Engineer: The target is ArsD, the bacterial arsenical resistance operon transcriptional repressor, with this sequence: MKIEFYEPAMCCTTGLCGPSVDERLVRLNEDLRRLQAEEPGITVERYAINQRPFKFRDNADVYKLVTANGKKILPVTTVDGKVVKTRNYPSYDEMRAELDRGTHES

The starting nanobody is: QVQLQESGGGLVQAGGSLRLSCAASGNSELLKILGWYRQAPGKEREFVAAIFEDGGAVYADSVKGRFTISRDNAKNTVYLQMNSLKPEDTAVYYCASGFGPYWGQGTQVTVSS

This is the structural model for those sequences.
């Protein structure tokens, strides 16, 4: 299972490298650490638009959202390529629900 | 599906400025994100800047604070104002639609020391 984050411009991979702290990014990093510890088989990748712009083209649904809505649609989260959240990061509970659906679906 | 025509390249001394222009036409969905990439000899093409239809801009770290991207939506024209130019900025600059693969022909920028 792969969770991908399509993110606004950042100075580093976590976005916690600047003089101001974004509370949403702090929570995301904590939630991802918890989730990966609980589910060591998941892959998490993060793509800042200024670092990995070609990734935004590689997923057609992400590309369509970004072209239709501009950078305000970011962040966008996909699970196994399917868009599950736009305009904000998913909570731990939202990510857990997506993982549980993936493992229990037939 | 898109046509992209760059202009404004040339030779400039280090510390100087240039303004690049790109006229874009074609499929309106592919024109919602316009931008600039560059390729120096022997290097891979790299991202420089992009601008969304609403004016939101994104910059590579290497040019942030020195380059400014802007657009005129009525003319579908994107501009790159390049200030404080360095020899490292020497490259062919490509106008791009949709983060690529739609590229213009490129315009040469040469920054002499």
């Amino acid at each position: 299972m792969k969770i991908e984050f399509y993110e606004p411009a950042m100075c580093c991979t976590t976005g916690l490298c600047g003089p101001s702290v974004d509370e949403r990014l702090v929570r995301l990093n904590e939630d991802l650490r918890r989730l990966q510890a609980e589910e060591p088989g998941i892959t998490v990748e993060r793509y800042a638009i200024n670092q990995r712009p070609f990734k935004f083209r590689d997923n057609a649904d992400v590309y369509k959202l970004v072209t239709a809505n501009g950078k305000k649609i970011l962040p966008v989260t996909t699970v196994d390529g399917k868009v599950v959240k736009t305009r904000n990061y998913p909570s731990y509970d939202e990510m857990r629900a997506e993982l549980d659906r993936g493992t229990h679906e037939s | 599906q898109v046509q992209l025509q760059e202009s404004g390249g040339g030779l400039v001394q280090a510390g100087g400025s240039l303004r690049l222009s790109c006229a874009a036409s074609g499929n309106s969905e592919l024109l919602k994100i316009l931008g600039w990439y560059r390729q120096a000899p022997g290097k891979e093409r790299e991202f420089v800047a992009a601008i969304f239809e609403d004016g939101g801009a994104v910059y590579a770290d290497s040019v942030k604070g020195r380059f400014t991207i802007s657009r005129d939506n009525a003319k579908n024209t994107v501009y790159l104002q390049m200030n404080s130019l360095k020899p490292e900025d020497t490259a062919v600059y490509y106008c791009a639609s949709g983060f690529g693969p739609y590229w213009g022909q490129g315009t040469q920028v040469t920054v002499s020391s």

Analyst: All the structures and binding outcomes we discuss are computed predictions, not measurements.

Engineer: Numbering sequentially along each chain, what does the binder substitution Glu29 to Lys in CDR1 do?

Analyst: Predicted binding is essentially unchanged, so the starting design remains the incumbent. Neither side chain makes a lasting contact with the target, which probably explains why reversing the charge matters so little.

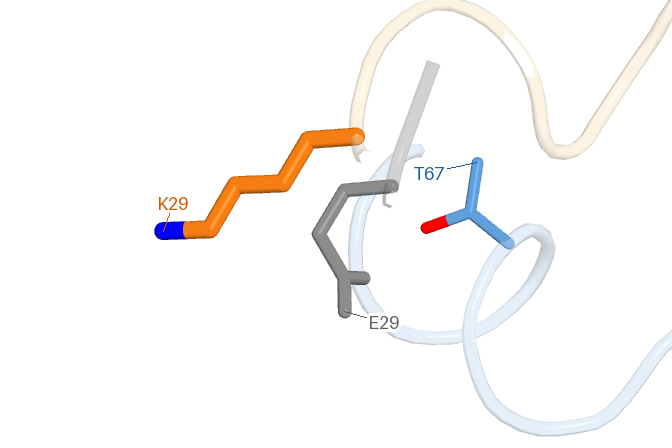
Binder Glu29 to Lys is shown with target Thr67, with the old side chain gray, the new one orange and the target blue. Each close-up shows one of several predicted models, with close polar atoms joined by dashes; the description keeps to bonds found in a majority of the models.

Engineer: What about Phe52 to Tyr in CDR2?

Analyst: It is expected to reduce affinity sharply. The binder's Phe52 rests against target Ile49, Val66, Gly70 and Lys71, whereas the mutant has no reliable modelled placement. Tyrosine adds only a hydroxyl, so this largely nonpolar patch may lack the room or a hydrogen-bond partner for it. Phe52 stays.

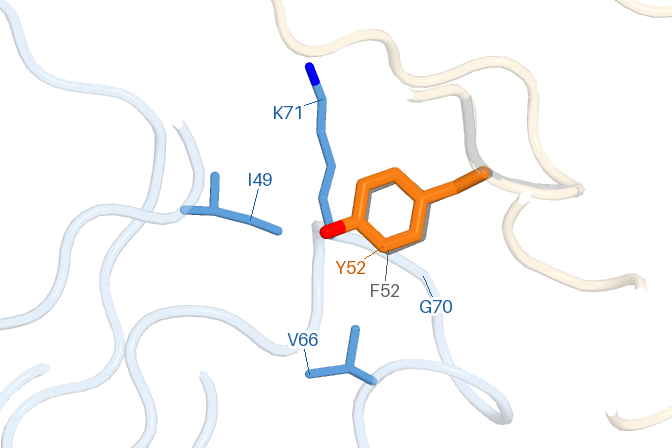
Binder Phe52 to Tyr is overlaid on the earlier pose beside target Ile49, Val66, Gly70 and Lys71.

Engineer: Suppose we combine Lys32 to Asn in CDR1, Glu53 to Gly in CDR2 and Pro101 to Lys in CDR3?

Analyst: That mutant is a better predicted binder and becomes the incumbent. Lys32 only grazes target Thr67, but Asn32 lies against it and hydrogen-bonds to its backbone, a job that suits a short amide. Lys101 keeps proline's contact with target Arg57 and also reaches Tyr63. Binder position 53 has no stable contact either way. Elsewhere, the binder's Phe99 gains a backbone hydrogen bond to target Arg57 and packing against Val66. The three substitutions arrive together, so none can take the credit alone.

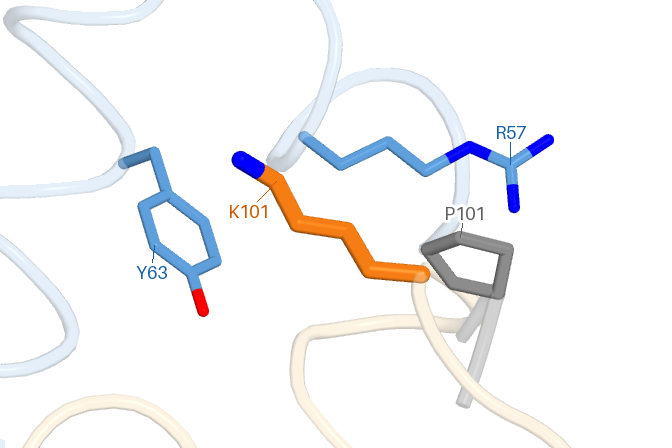
Binder Pro101 to Lys is shown with target Arg57 and Tyr63.

Engineer: How does Leu30 to Val in CDR1 fare alongside Gly56 to Gln and Tyr59 to Gln in CDR2?

Analyst: The combination is expected to hurt, and the incumbent stands. Val30 loses leucine's faint touch on target Tyr63. Gln56 packs against target Lys71, which glycine only brushes, while position 59 stays at the fringe of target Asn50. These small shifts don't clearly explain the decline.

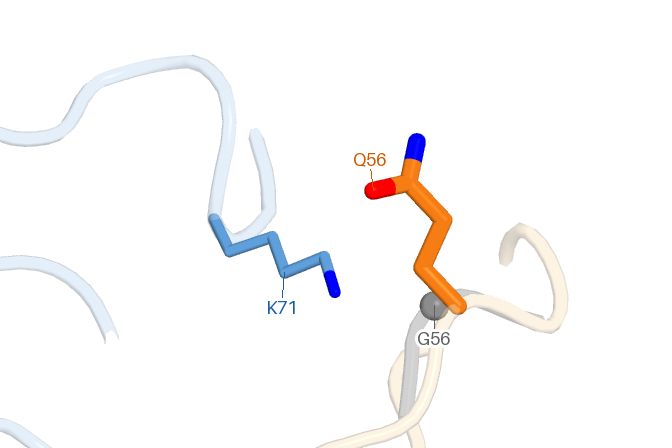
Binder Gly56 to Gln is shown with target Lys71.

Engineer: And Ala57 to Arg and Tyr59 to Trp in CDR2, with Gly98 to Ile in CDR3?

Analyst: This is a much poorer predicted binder, so it is dropped. In the incumbent, the Ala57 backbone hydrogen-bonds to target Lys71, Tyr59 skims target Asn50, and Gly98 lightly touches target Arg57 and Tyr63. The mutant cannot be placed with confidence. All three side chains grow, so crowding is plausible, though its source is unresolved.

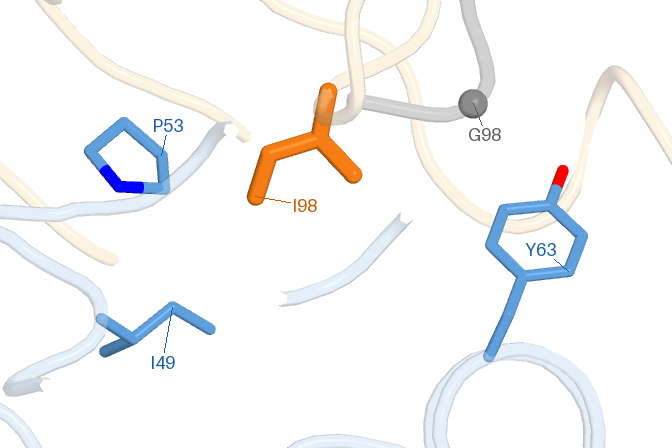
Binder Gly98 to Ile is overlaid on the earlier pose beside target Ile49, Pro53 and Tyr63.

Engineer: What happens with Leu30 to Ile in CDR1, plus Phe52 to Val and Asp54 to Ser in CDR2?

Analyst: They are predicted to diminish binding and are not kept. Val52 still meets target Ile49, Gly70 and Lys71 but loses Val66, as might be expected when a short side chain replaces a ring. Ser54 gives up aspartate's marginal contacts with target Asn69, Gly70 and Lys72, while Ile30 grazes target Tyr63 just as leucine does. The binder's Asn32 also stops packing against target Thr67. Thinner coverage of the target may be the collective cost.

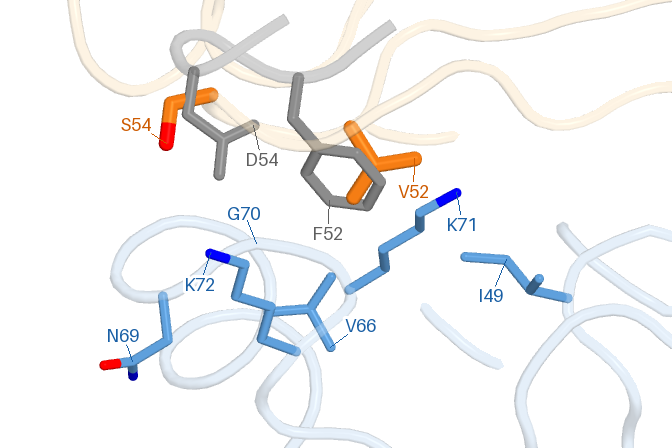
Binder Phe52 to Val and Asp54 to Ser are shown with target Ile49, Val66, Asn69, Gly70, Lys71 and Lys72.

Engineer: How about Ala57 to Gly in CDR2, with Gly98 to Ala and Phe99 to His in CDR3?

Analyst: That set is expected to hurt badly, leaving the incumbent in place. The binder's Phe99 nestles among target Ile49, Pro53, Phe56, Tyr63 and Val66, and the mutant yields no trustworthy complex. Histidine is smaller and more polar, probably a poor match for that hydrophobic cluster. However, Gly57 could also loosen the backbone that bonds to target Lys71, and Ala98 adds bulk near target Arg57 and Tyr63.

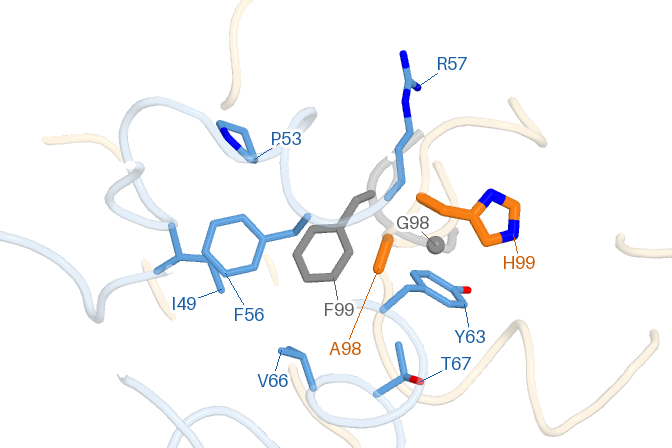
Binder Phe99 to His and Gly98 to Ala are overlaid on the earlier pose beside target Ile49, Pro53, Phe56, Arg57, Tyr63, Val66 and Thr67.

Engineer: What comes of Gly56 to Trp and Val58 to Gln in CDR2, with Gly98 to Tyr in CDR3?

Analyst: They are predicted to diminish binding greatly and are discarded. The incumbent's Val58 sits against target Ile49 and Asn50, while its glycines at 56 and 98 make only glancing contacts. The mutant's position is too uncertain to assign new ones. Large rings may not fit where the glycines are, and polar glutamine may suit target Ile49 less well than valine does.

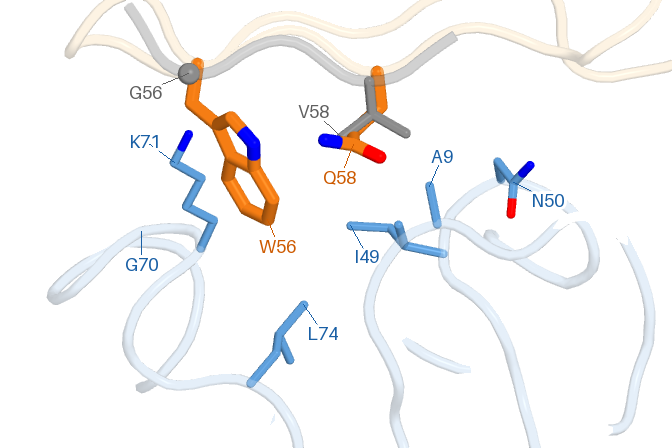
Binder Val58 to Gln and Gly56 to Trp are shown with target Ala9, Ile49, Asn50, Gly70, Lys71 and Leu74.

Engineer: What does Leu30 to Ser in CDR1 do alone?

Analyst: It is expected to enhance affinity, and this mutant becomes the incumbent. Serine, like leucine, hardly touches target Tyr63, but the neighbouring binder residue Glu29 now packs against that ring. The benefit may therefore be indirect, with a small polar residue letting the loop settle so that its neighbour reaches the target.

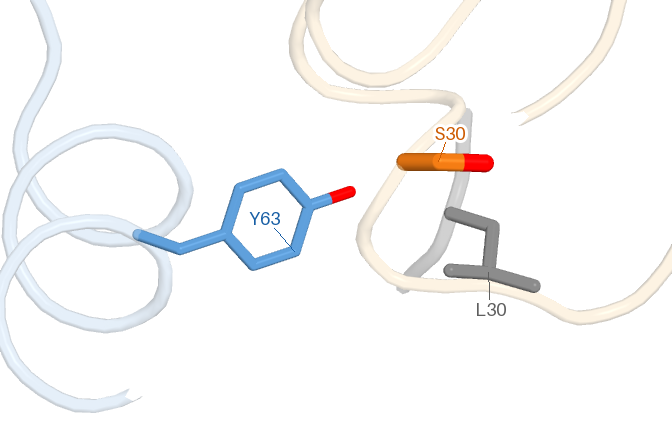
Binder Leu30 to Ser is shown with target Tyr63.

Engineer: And Ser30 to Lys at the same position?

Analyst: That gives a poorer predicted binder, so Ser30 stays. Lysine loses the light touch on target Tyr63, and the binder's Glu29 loses its packing there too. This supports the idea that position 30 acts through the loop's arrangement, which a long, charged side chain may disturb.

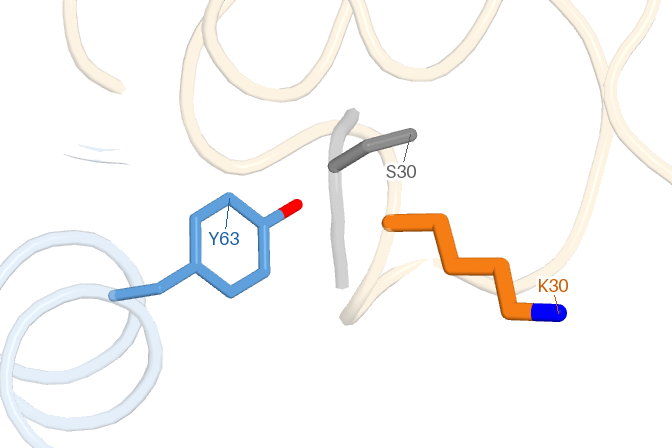
Binder Ser30 to Lys is shown with target Tyr63.

Engineer: How does Lys101 to Phe in CDR3 fare?

Analyst: It is expected to reduce affinity substantially and is rejected. In this incumbent, Lys101 lies against target Tyr63. Phenylalanine contacts both Arg57 and Tyr63 of the target, but the binder's Glu29 no longer packs against Tyr63. The rigid ring may upset how the two loops share that residue, although the contacts alone don't account for so large a drop.

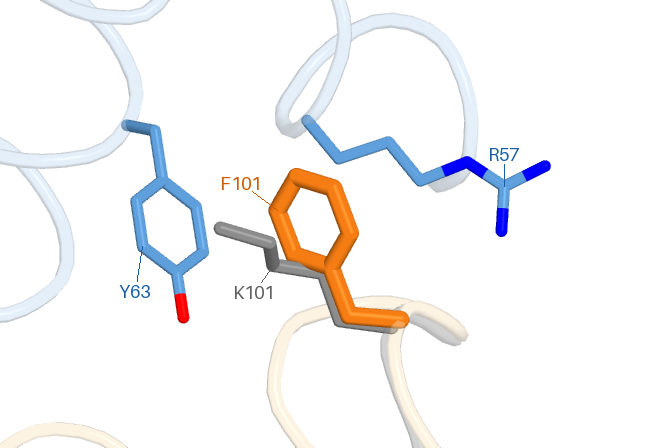
Binder Lys101 to Phe is shown with target Arg57 and Tyr63.

Engineer: What about its neighbour, Gly100 to Val?

Analyst: That mutant is a far poorer predicted binder, so glycine remains. Val100 keeps the backbone hydrogen bond to target Arg57 and adds contact with target Phe54. Yet binder Glu29 and Lys101 both lose their packing against target Tyr63, and the framework's Phe47 loses target Pro53. Glycine allows close approaches and backbone angles that branched valine resists, so the substitution may shift how the whole binder sits.

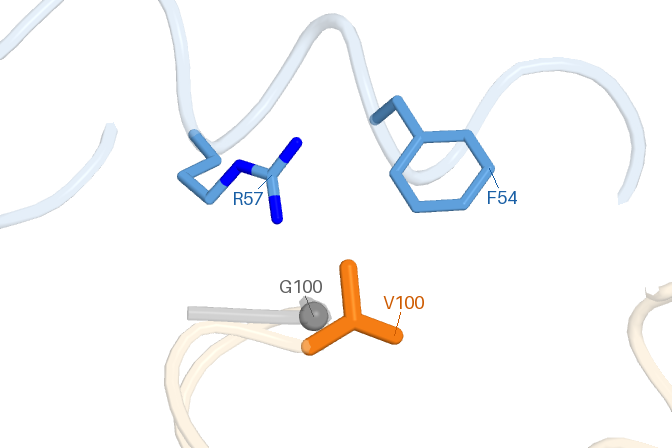
Binder Gly100 to Val is shown with target Phe54 and Arg57.

Engineer: And Phe99 to Asn, also in CDR3?

Analyst: It is predicted to diminish binding severely and is not carried forward. No dependable bound arrangement emerges. A small polar amide probably cannot replace the ring's packing against target Ile49, Pro53, Phe56, Tyr63 and Val66. Because this is a lone substitution, it points directly to the importance of Phe99.

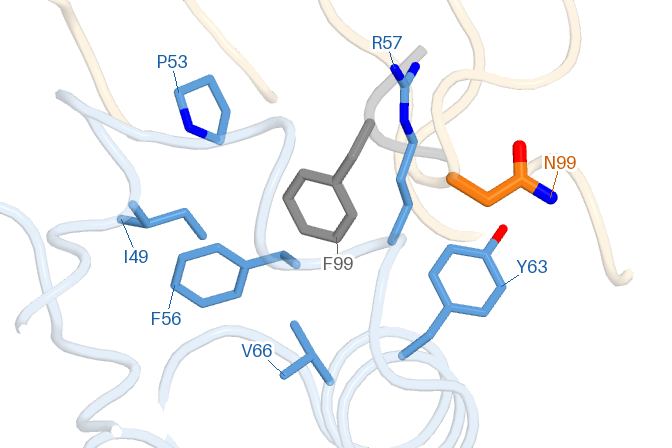
Binder Phe99 to Asn is overlaid on the earlier pose beside target Ile49, Pro53, Phe56, Arg57, Tyr63 and Val66.

Engineer: Suppose Glu29 to Ile and Asn32 to Val in CDR1 accompany Lys101 to Phe?

Analyst: Together they are expected to hurt, and the incumbent holds. Ile29 only skims target Tyr63 and Thr67, in place of glutamate's packing against Tyr63. Val32 still meets target Thr67, but its nonpolar side chain cannot make asparagine's hydrogen bond. Phe101 again contacts target Arg57 and Tyr63, and binder Ile33 gains contact with target Thr67. The setback is smaller than with Phe101 alone, so the CDR1 pair may partly compensate.

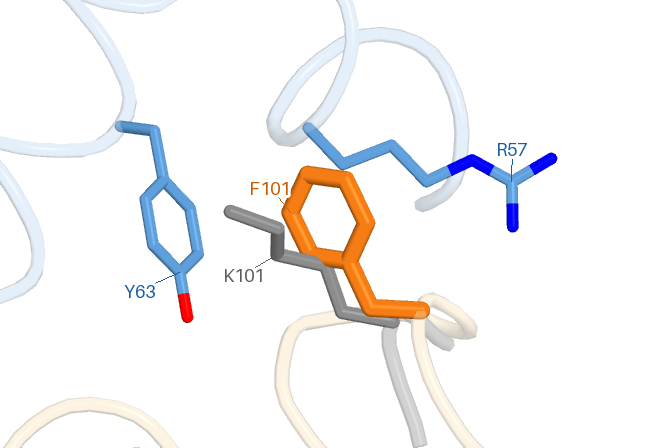
Binder Lys101 to Phe is drawn beside target Arg57 and Tyr63.

Engineer: What about one substitution in each CDR: Ser30 to Tyr, Phe52 to Tyr and Gly100 to Phe?

Analyst: The trio is expected to reduce affinity greatly and is set aside. With no credible pose, I can't say what becomes of Ser30's brush with target Tyr63, Phe52's packing around target Val66, or Gly100's bond to target Arg57. Tyr52 is strongly disfavored alone in the starting design, and larger residues at 30 and 100 also fare poorly, so any of them could contribute.

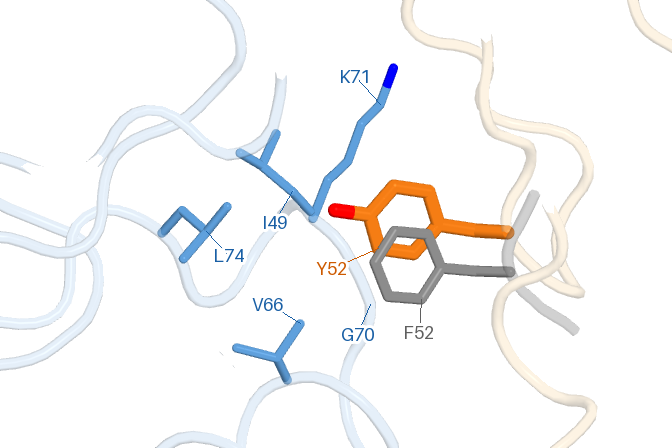
Binder Phe52 to Tyr is shown with target Ile49, Val66, Gly70, Lys71 and Leu74.

Engineer: How does Glu29 to Thr in CDR1 do with Phe99 to Met and Gly100 to Ala in CDR3?

Analyst: The mutant is a much poorer predicted binder, and the incumbent stays. Met99 retains target Ile49 and Pro53 but loses Phe56, Tyr63, Val66 and the hydrogen bond to Arg57, suggesting that a flexible hydrophobic chain cannot stand in for a broad ring. Thr29 trades packing against target Tyr63 for a faint touch on Thr67. Ala100 keeps its backbone bond to target Arg57 and adds Phe54, while binder Ile33 picks up target Val66 and Thr67. Those gains apparently fall short, though no single substitution can be blamed.

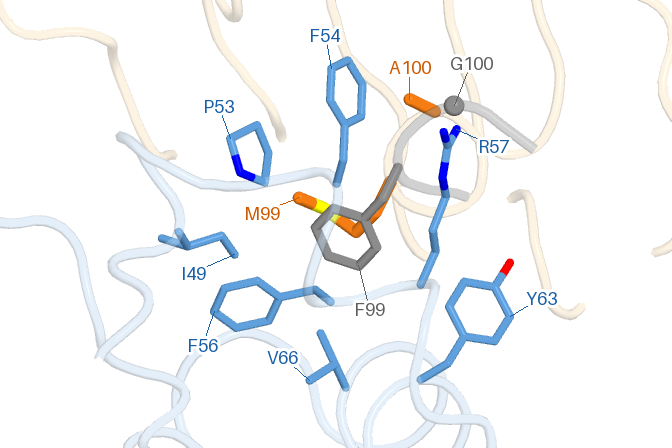
Binder Phe99 to Met and Gly100 to Ala are shown with target Ile49, Pro53, Phe54, Phe56, Arg57, Tyr63 and Val66.

Engineer: Which design comes out best overall?

Analyst: The one carrying Leu30 to Ser, Lys32 to Asn, Glu53 to Gly and Pro101 to Lys. It is a far better predicted binder than the start, with a confidently modelled interface. Its sequence is: QVQLQESGGGLVQAGGSLRLSCAASGNSESLNILGWYRQAPGKEREFVAAIFGDGGAVYADSVKGRFTISRDNAKNTVYLQMNSLKPEDTAVYYCASGFGKYWGQGTQVTVSS

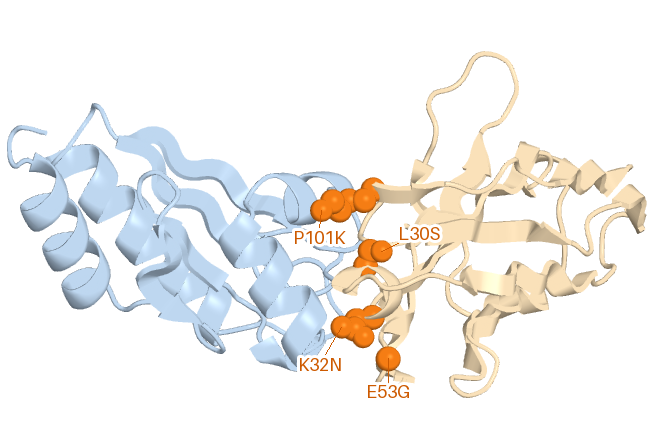
The whole final complex is shown with the target pale blue, the binder pale orange and the side chains that differ from the start as orange spheres.

Engineer: So what does this target want from a binder?

Analyst: The predictions favor two phenylalanine anchors: Phe99 against target Ile49, Pro53, Phe56, Tyr63 and Val66, and Phe52 against target Ile49, Val66, Gly70 and Lys71. Backbone hydrogen bonds run from binder Phe99 and Gly100 to target Arg57, and from binder Ala57 to target Lys71. Binder Val58 adds nonpolar packing near target Ile49. The framework aromatics, which no mutant varies, also take part: Tyr37 and Trp103 meet target Phe54, and Phe47 meets target Asn50 and Pro53.

Around that core, the favored binder has Asn32 to hydrogen-bond with target Thr67, a small polar Ser30, and flexible Glu29 and Lys101 against target Tyr63. The predictions argue against polar or smaller replacements for the anchors, phenylalanine at 101, and added bulk at Gly100. Gly98 is probably best left small too, though it changes only in combinations. Above all, they favor preserving the fit across the loops over gaining one local contact at the expense of others.